Scientist: Let's work through a computational design against the cytochrome c-552/4 domain-containing protein from Pseudomonadota. The target sequence, possibly one domain of the protein, is: MKIIFLTWVALLAWAAPLNAEPRYTGSASCSCHRMQLGDWERSLHAKAFNLLKPGRRKAAKKRAGLKPDVDYSTYPMCYKCHVTGYRSAGGFVSAKETPEMLGVGCEMCHGKGSEYKNLHKNKGLTFKRDEARALGQTYATLDAKVCLNCHDNPKNPFKGKLDKKYKFVLEEALLKTKTFHKRYPLTGQH
The binder is a 64-residue minibinder, and the starting design is: MVDYDDPNIALEDIARYVSDKSAANPHVRALFLMYFAEVSDDDEDITPDDAYRRAFQRLLKALA

Backbone model:
Amino acid sequence: MKIIFLTWVALLAWAAPLNAEPRYTGSASCSCHRMQLGDWERSLHAKAFNLLKPGRRKAAKKRAGLKPDVDYSTYPMCYKCHVTGYRSAGGFVSAKETPEMLGVGCEMCHGKGSEYKNLHKNKGLTFKRDEARALGQTYATLDAKVCLNCHDNPKNPFKGKLDKKYKFVLEEALLKTKTFHKRYPLTGQH
Amino acid sequence: MVDYDDPNIALEDIARYVSDKSAANPHVRALFLMYFAEVSDDDEDITPDDAYRRAFQRLLKALA
């Protein structure tokens, strides 16, 4: 027993952490949240990739010093904010290979879902937010900096140049997140 | 039972259809969102809900 125990402990000393690194999974993995997914599909975040296409948002592109007729959907410099999980495990590779990663998907705000989706599956509606956050889930009211990764990014060519109706104000954005729970009430701490 | 040709189709029925088709082919949602972006840009006064319905009608024609 002790010899087997020591051998087993030695093998564990060489093992990677027991928790797998979180990976992006894509919006199809969030299909149990069908109504929230439909609300997202009607949002500006959902069409963020398509705004990179030639001829989209011409005035905004000119204001930012971009050429409106260029196809920016092939420019990796735009991918941090216009696709899901660029250069990250399970994330965007190309529009052809990873169509589920187009636009600012659920996981850009809620974190990489490979681990916390298992918590959702195993506990249904009874898990706590601290359990989900330990597995990489983020929440706007607790983790508001996820908004700023794009909306206050120093490499954003539109900083200070957007039309007033698209101006981002963090406090207003956080207030809007409260309306989702009126339409889709939470059970427990979910 | 759902009349997908109804111009006032419930938004939940659209979301269900797109989600179901996209499970079999993830390019379906990508195409749908391309139509949504086009409709939204072409009519600055359209509401997101109406753009969603109009994009859905384009999707149905493309998948026919």
């Amino acid at each position: 027993m002790k010899i087997i125990f020591l051998t087993w402990v030695a093998l564990l000393a060489w093992a990677a952490p027991l928790n797998a690194e979180p990976r992006y999974t894509g919006s199809a993995s969030c299909s149990c949240h069908r109504m929230q997914l439909g609300d997202w599909e009607r949002s500006l975040h959902a069409k963020a990739f398509n705004l990179l296409k030639p001829g989209r948002r011409k005035a905004a592109k000119k204001r930012a010093g971009l050429k409106p007729d260029v196809d920016y959907s092939t420019y990796p410099m735009c991918y941090k904010c216009h696709v899901t999980g660029y250069r990250s495990a399970g994330g965007f590779v190309s529009a052809k290979e990873t169509p589920e990663m187009l636009g600012v998907g659920c996981e850009m705000c809620h974190g990489k879902g490979s681990e916390y989706k298992n918590l959702h599956k195993n506990k249904g509606l009874t898990f706590k937010r601290d359990e989900a956050r330990a597995l990489g889930q983020t929440y706007a009211t607790l983790d508001a900096k996820v908004c700023l990764n794009c909306h206050d990014n120093p490499k954003n060519p539109f900083k200070g140049k957007l039309d007033k109706k698209y101006k981002f104000v963090l406090e207003e954005a956080l207030l809007k997140t409260k309306t989702f729970h009126k339409r889709y009430p939470l059970t427990g701490q979910h | 039972m759902v009349d997908y040709d109804d111009p006032n189709i419930a938004l939940e029925d659209i979301a269900r259809y797109v989600s179901d088709k996209s499970a079999a082919n993830p390019h379906v949602r990508a195409l749908f969102l391309m139509y949504f972006a086009e409709v939204s840009d072409d009519d600055e006064d359209i509401t997101p809900d109406d753009a969603y319905r109009r994009a859905f009608q384009r999707l149905l024609k493309a998948l026919a």
How does it sit on the target?

Colleague: It uses three helices. On helix 1, E12 packs against the target's M35, S19 and D20 meet the target's R34, with D20 forming a salt bridge, and R16 lies near that same arginine with like charge. Helix 2 does the most. P26 and H27 cover K96, P99 and E100, R29 forms a salt bridge with E41, F32 and L33 pack around W40, E41 and A46, F36 and A37 lie along R42, K47 and N50, and E38 and D41 pair with R56. On helix 3, D49 pairs with R42 and Y52 hydrogen-bonds to E41. All of this is modelled: the structures are computed, and every verdict on binding comes from a predicted interface score, not a measurement.

Scientist: Trial 1 makes two swaps, A15L on helix 1 and R29Q on helix 2. What happens?

Colleague: The modelled interface deteriorates sharply, so the baseline stays. A15 only grazes R34, M35 and G38, while R29 holds a salt bridge to E41. The variant isn't placed confidently, so its new contacts can't be read. Glutamine has no charge to offer E41, which may contribute, but A15L changes at the same time.

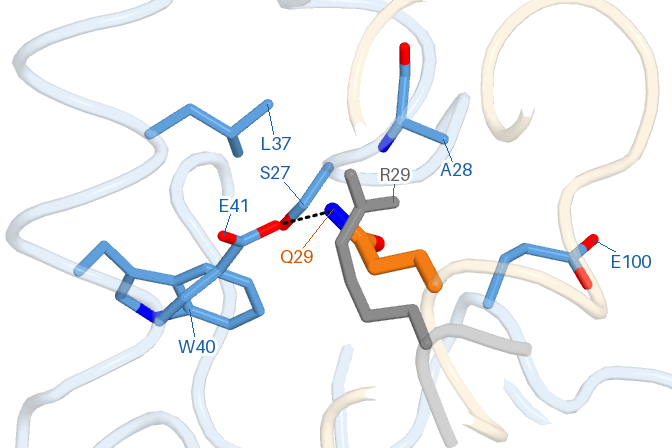
Close-up of R29Q near the target's W40 and E41, with the old side chain in gray, the new one in orange and the target's residues in blue. Only one of the repeated predictions is pictured each time, with dashes for its possible hydrogen bonds; the discussion ignores those that don't recur across predictions.

Scientist: Trial 2 keeps a positive charge at that position with R29K, and adds E38Q further along helix 2.

Colleague: This pair is computed to be strongly unfavorable, and the baseline holds. Before the swaps, R29 pairs with E41 and E38 with R56. Afterwards there is no reliable placement to inspect. E38Q gives up a negative charge facing an arginine, a plausible cost. Lysine keeps its charge, so charge alone can't account for any harm from R29K.

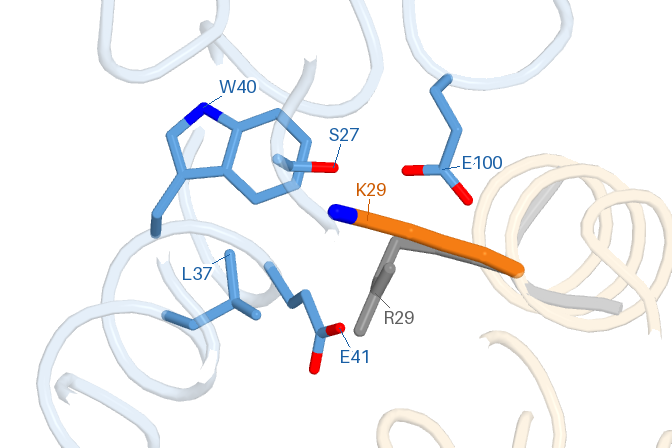
Close-up of R29K, laid onto the earlier design's pose, near the target's W40 and E41.

Scientist: Trial 3 combines L11A on helix 1 with R29L.

Colleague: Again the prediction is much worse, and neither swap is kept. L11 has only slight contact with R42, whereas R29 has its salt bridge to E41. Leucine can't form that bridge, which probably hurts, though the model gives no trustworthy pose and the two swaps aren't separated.

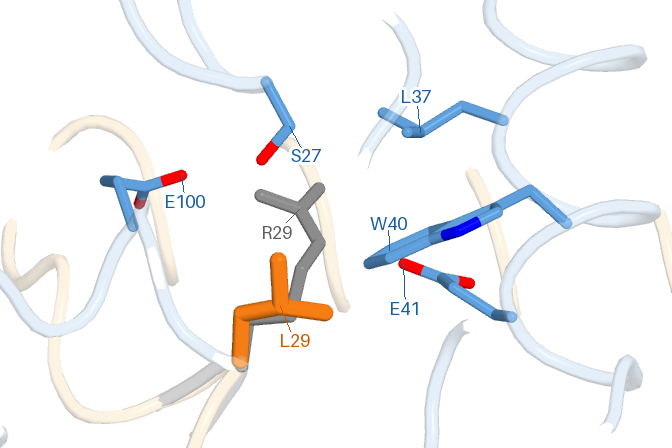
Close-up of R29L, laid onto the earlier design's pose, near the target's W40 and E41.

Scientist: In trial 4, S19M is on helix 1 and P26F is at the start of helix 2.

Colleague: The modelled interface deteriorates by a wide margin, so S19 and P26 remain. S19 packs against R34, and P26 against P99 and E100. Both replacements are much larger, and crowding is a reasonable suspicion, but the variant's position is too uncertain to show it.

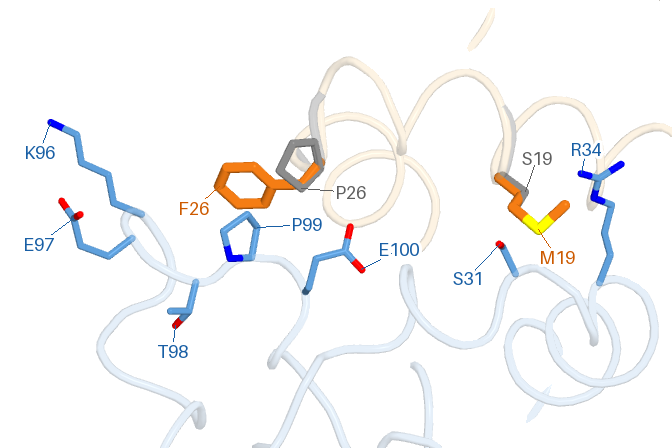
Close-up of P26F and S19M, laid onto the earlier design's pose, with the target's R34, P99 and E100 among the residues drawn.

Scientist: Trial 5 swaps two small helix 2 residues, with A30L and S40E.

Colleague: It is computed to be highly unfavorable, and the baseline is unchanged. A30 lightly touches P99 and L102, and S40 does the same with K47. A glutamate near a lysine sounds helpful on charge, yet the pair fails. Added bulk at A30 may be the trouble, but without a dependable pose the contacts don't settle it.

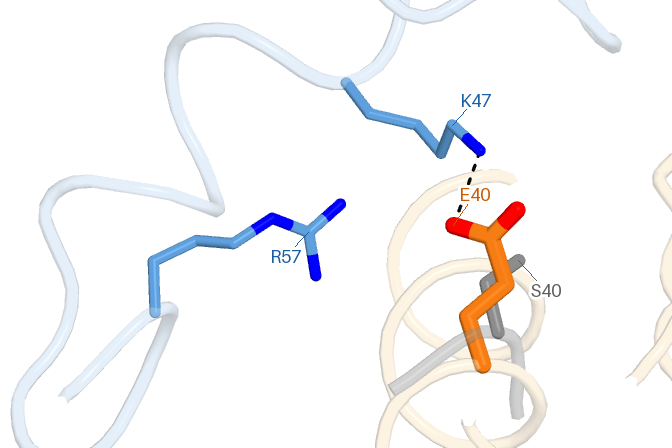
Close-up of S40E near the target's K47 and R57.

Scientist: Trial 6 puts two aromatics side by side, A37W and E38Y.

Colleague: The outcome is a steep predicted loss, and both swaps are dropped. A37 packs on K47 and N50, while E38 makes a salt bridge with R56. Tyrosine can't replace that negative charge, and tryptophan is far larger than alanine. Either could matter, and no confident contacts survive to tell them apart.

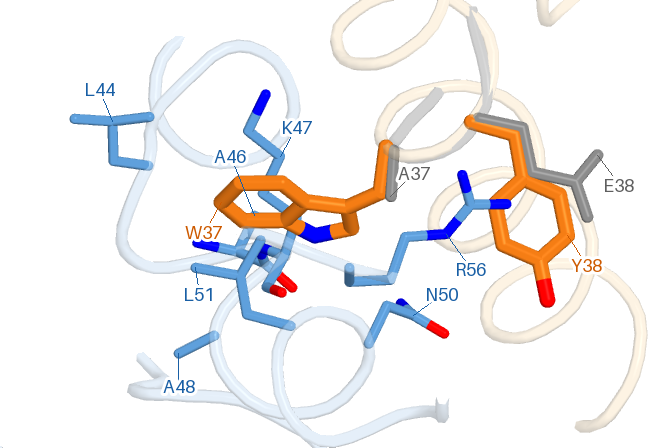
Close-up of A37W and E38Y, laid onto the earlier design's pose, near the target's K47, N50 and R56.

Scientist: Trial 7 returns to two earlier positions with S19Y and A30M.

Colleague: The modelled interface deteriorates plainly, though less severely than in the trials so far, and the baseline stands. S19 sits against R34, and A30 brushes P99 and L102. As with the earlier methionine at 19 and leucine at 30, both positions receive bigger side chains. Limited room is a consistent explanation, not a demonstrated one, since the new arrangement can't be read.

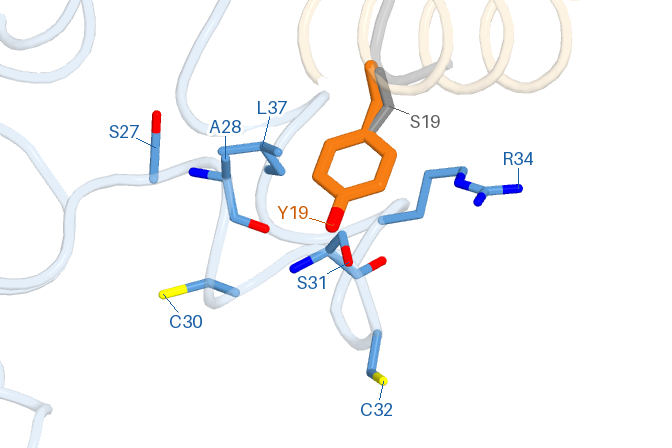
Close-up of S19Y, laid onto the earlier design's pose, with the target's R34 and L37 among the residues drawn.

Scientist: Trial 8 pairs R16L on helix 1 with P48V on helix 3.

Colleague: The modelled interface improves, and both swaps join the baseline. R16 is near R34 with like charge, and L16 packs on that arginine instead. P48 has little contact with R42, but V48 packs against it. Easing the repulsion at R34 may help. The D49 salt bridge with R42 disappears in this model, so the gain comes despite that loss, and the credit can't be divided between the swaps.

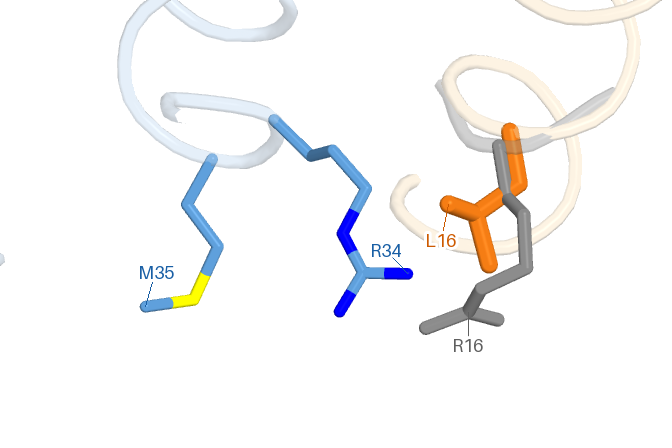
Close-up of R16L near the target's R34 and M35.

Scientist: Trial 9 starts from that new baseline and makes L16A and D41E.

Colleague: This is predicted to be far worse, so L16 and D41 stay. L16 packs on R34, and D41 packs on R56 while forming salt bridges with R56 and R57. Alanine offers much less surface at 16, a possible reason. D41E preserves the negative charge, so lost charge doesn't explain the result, and the variant has no reliable pose.

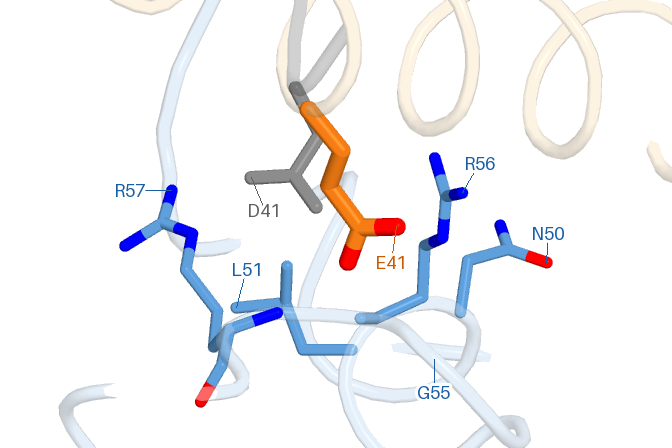
Close-up of D41E, laid onto the earlier design's pose, near the target's R56 and R57.

Scientist: Trial 10 restores the original arginine with L16R and adds F36M on helix 2.

Colleague: The modelled interface improves by a large step, and both swaps are carried forward. R16 now packs on R34 despite their like charges. F36 packs on R42 and K47, while M36 keeps only R42. S40 gains a hydrogen bond to K47, but L33 loses its packing on A46 and A37 loses its packing on K47. Perhaps the slimmer methionine leaves K47 freer to meet S40. Still, the contacts are mixed, and neither swap can claim the gain alone.

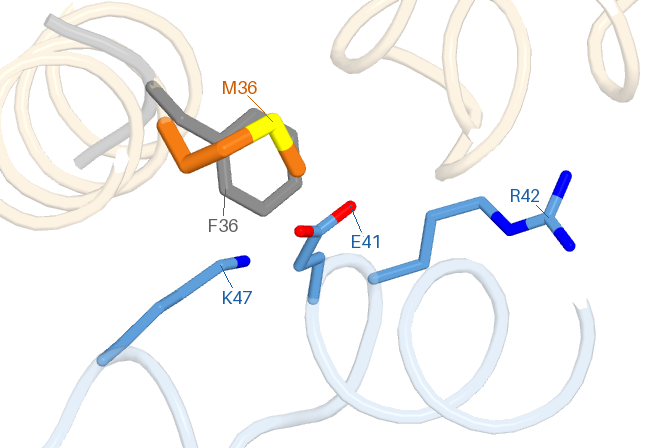
Close-up of F36M near the target's E41, R42 and K47.

Scientist: Trial 11 goes back to helix 1 with E12L and A15R.

Colleague: It is computed to be very unfavorable, and the baseline keeps E12 and A15. Both residues pack on M35 beforehand, and nothing trustworthy replaces those contacts. A15 has now been paired with failure as both leucine and arginine. Their shared feature is size, so a tight fit there is a fair inference, although E12L could also be responsible.

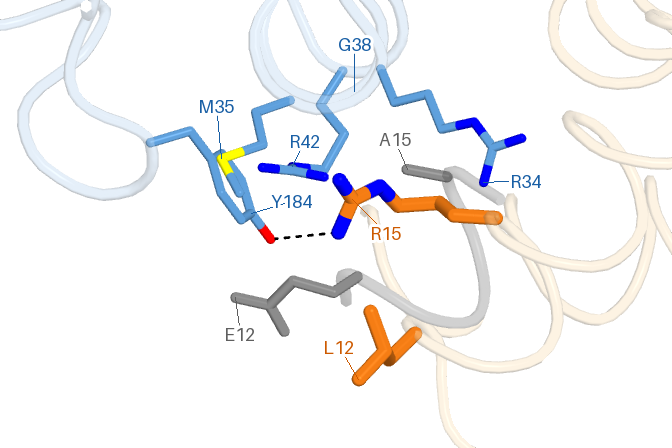
Close-up of A15R and E12L, with the target's R34, M35 and Y184 among the residues drawn.

Scientist: Trial 12 has D5E in the loop before helix 1, and L11W on the helix.

Colleague: The modelled interface improves, and both swaps enter the baseline. Residue 5 has no steady contact with the target before or after. L11 only skims R42, whereas W11 packs on M35, G38, R42 and R183, and R29 also gains packing on L37. Tryptophan's broad aromatic surface is the likelier source of the gain, though D5E isn't tested separately.

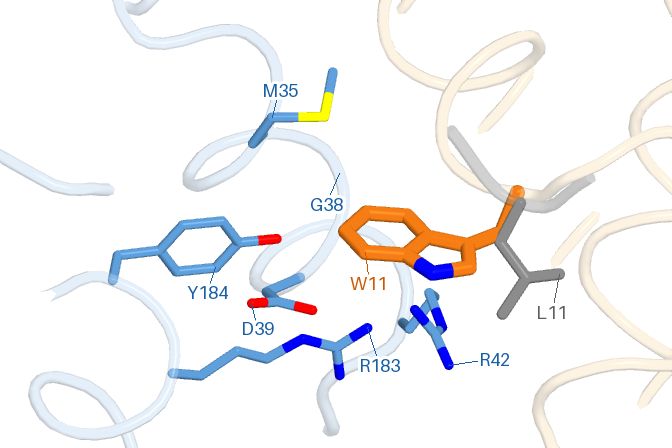
Close-up of L11W, with the target's M35, G38, R42 and R183 among the residues drawn.

Scientist: Trial 13 uses proline twice, with W11P and V48P.

Colleague: The prediction is essentially level, so the baseline isn't replaced. P11 retains only faint contact with R42 and R183, and R29 loses its packing on L37. Meanwhile, E12 gains packing and a hydrogen bond with Y184, D49 gains a salt bridge with R183, and P48 still packs on R42. The new polar contacts may offset what tryptophan's surface provided.

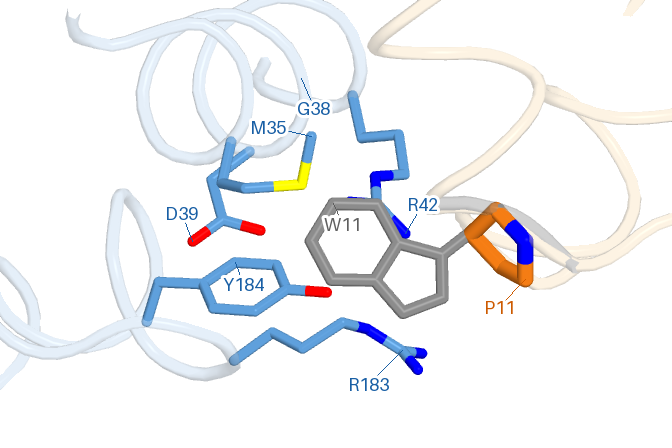
Close-up of W11P, with the target's M35, G38, R42 and R183 among the residues drawn.

Scientist: Trial 14 changes charge at two positions, with L33E on helix 2 and D49A on helix 3.

Colleague: The modelled interface deteriorates drastically, and neither swap is accepted. L33 packs on W40 and E41, and its backbone hydrogen-bonds to N50. D49 has its salt bridge with R42 again in this baseline. A glutamate at 33 would bring negative charge towards E41, a likely problem. D49A removes a useful charge too, so the blame stays shared, and the variant's pose is unreliable.

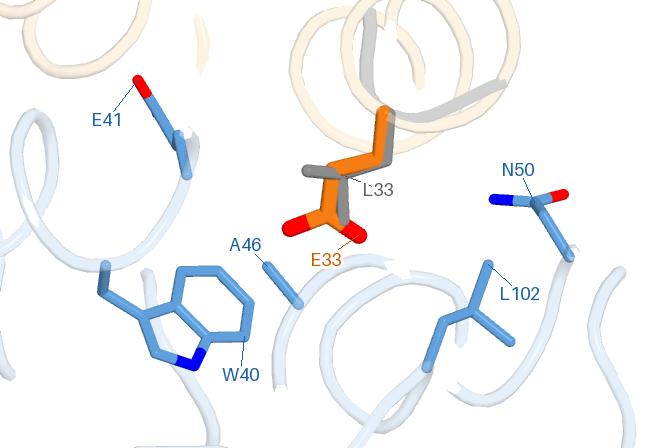
Close-up of L33E, laid onto the earlier design's pose, near the target's W40, E41 and N50.

Scientist: Trial 15 makes P26Y and E38Y, both on helix 2.

Colleague: This one is also predicted to be much worse, and the baseline stands. P26 packs on P99 and E100, while E38 now has only marginal contact with R56. Tyrosine at 26, like the earlier phenylalanine, is much bulkier than proline, so crowding is again possible. No confident pose emerges to confirm that or to separate the swaps.

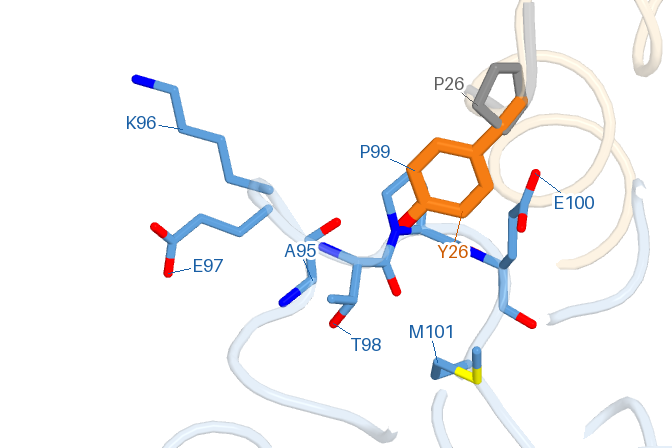
Close-up of P26Y, laid onto the earlier design's pose, with the target's K96, P99 and E100 among the residues drawn.

Scientist: Where does that leave the design?

Colleague: The best design is the baseline from trial 12. It differs from the start by D5E, L11W, F36M and P48V, and its modelled interface is far better than the starting one. Its sequence is: MVDYEDPNIAWEDIARYVSDKSAANPHVRALFLMYMAEVSDDDEDITVDDAYRRAFQRLLKALA

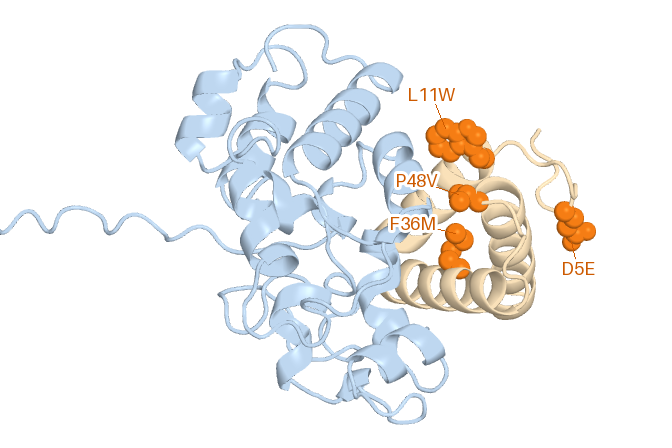
The whole final complex, with the target in pale blue, the binder in pale orange and the side chains that differ from the start as orange spheres.

Scientist: So what does this target want from a binder?

Colleague: The predictions favor a helix 2 that combines charge with compact packing. R29 suits E41: glutamine, lysine and leucine all appear in losing pairs, so even a like-charged substitute is doubtful. L33 supplies nonpolar packing by W40 and E41, and an acid there looks risky. Methionine at 36 accompanies a large gain.

Acidic residues suit the target's arginines: D20 faces R34, D41 faces R56 and D49 faces R42. The D49 bridge isn't indispensable, since trial 8 improves without it. Keeping E38 is also favored, because glutamine and tyrosine there occur only in losing pairs.

On helix 1, a broad aromatic at 11 reaches M35, G38, R42 and R183, although proline comes out level when paired with V48P. Position 16 seems to want a long side chain against R34. Arginine and leucine both appear in improving trials, while alanine appears in a failing one. At 48, valine and proline can both pack on R42.

The main thing to avoid is bulk where the binder is small: at A15, S19, A30 and A37, and aromatics at P26. Every larger residue tried there loses, but always alongside another swap, so these are cautions, not proofs.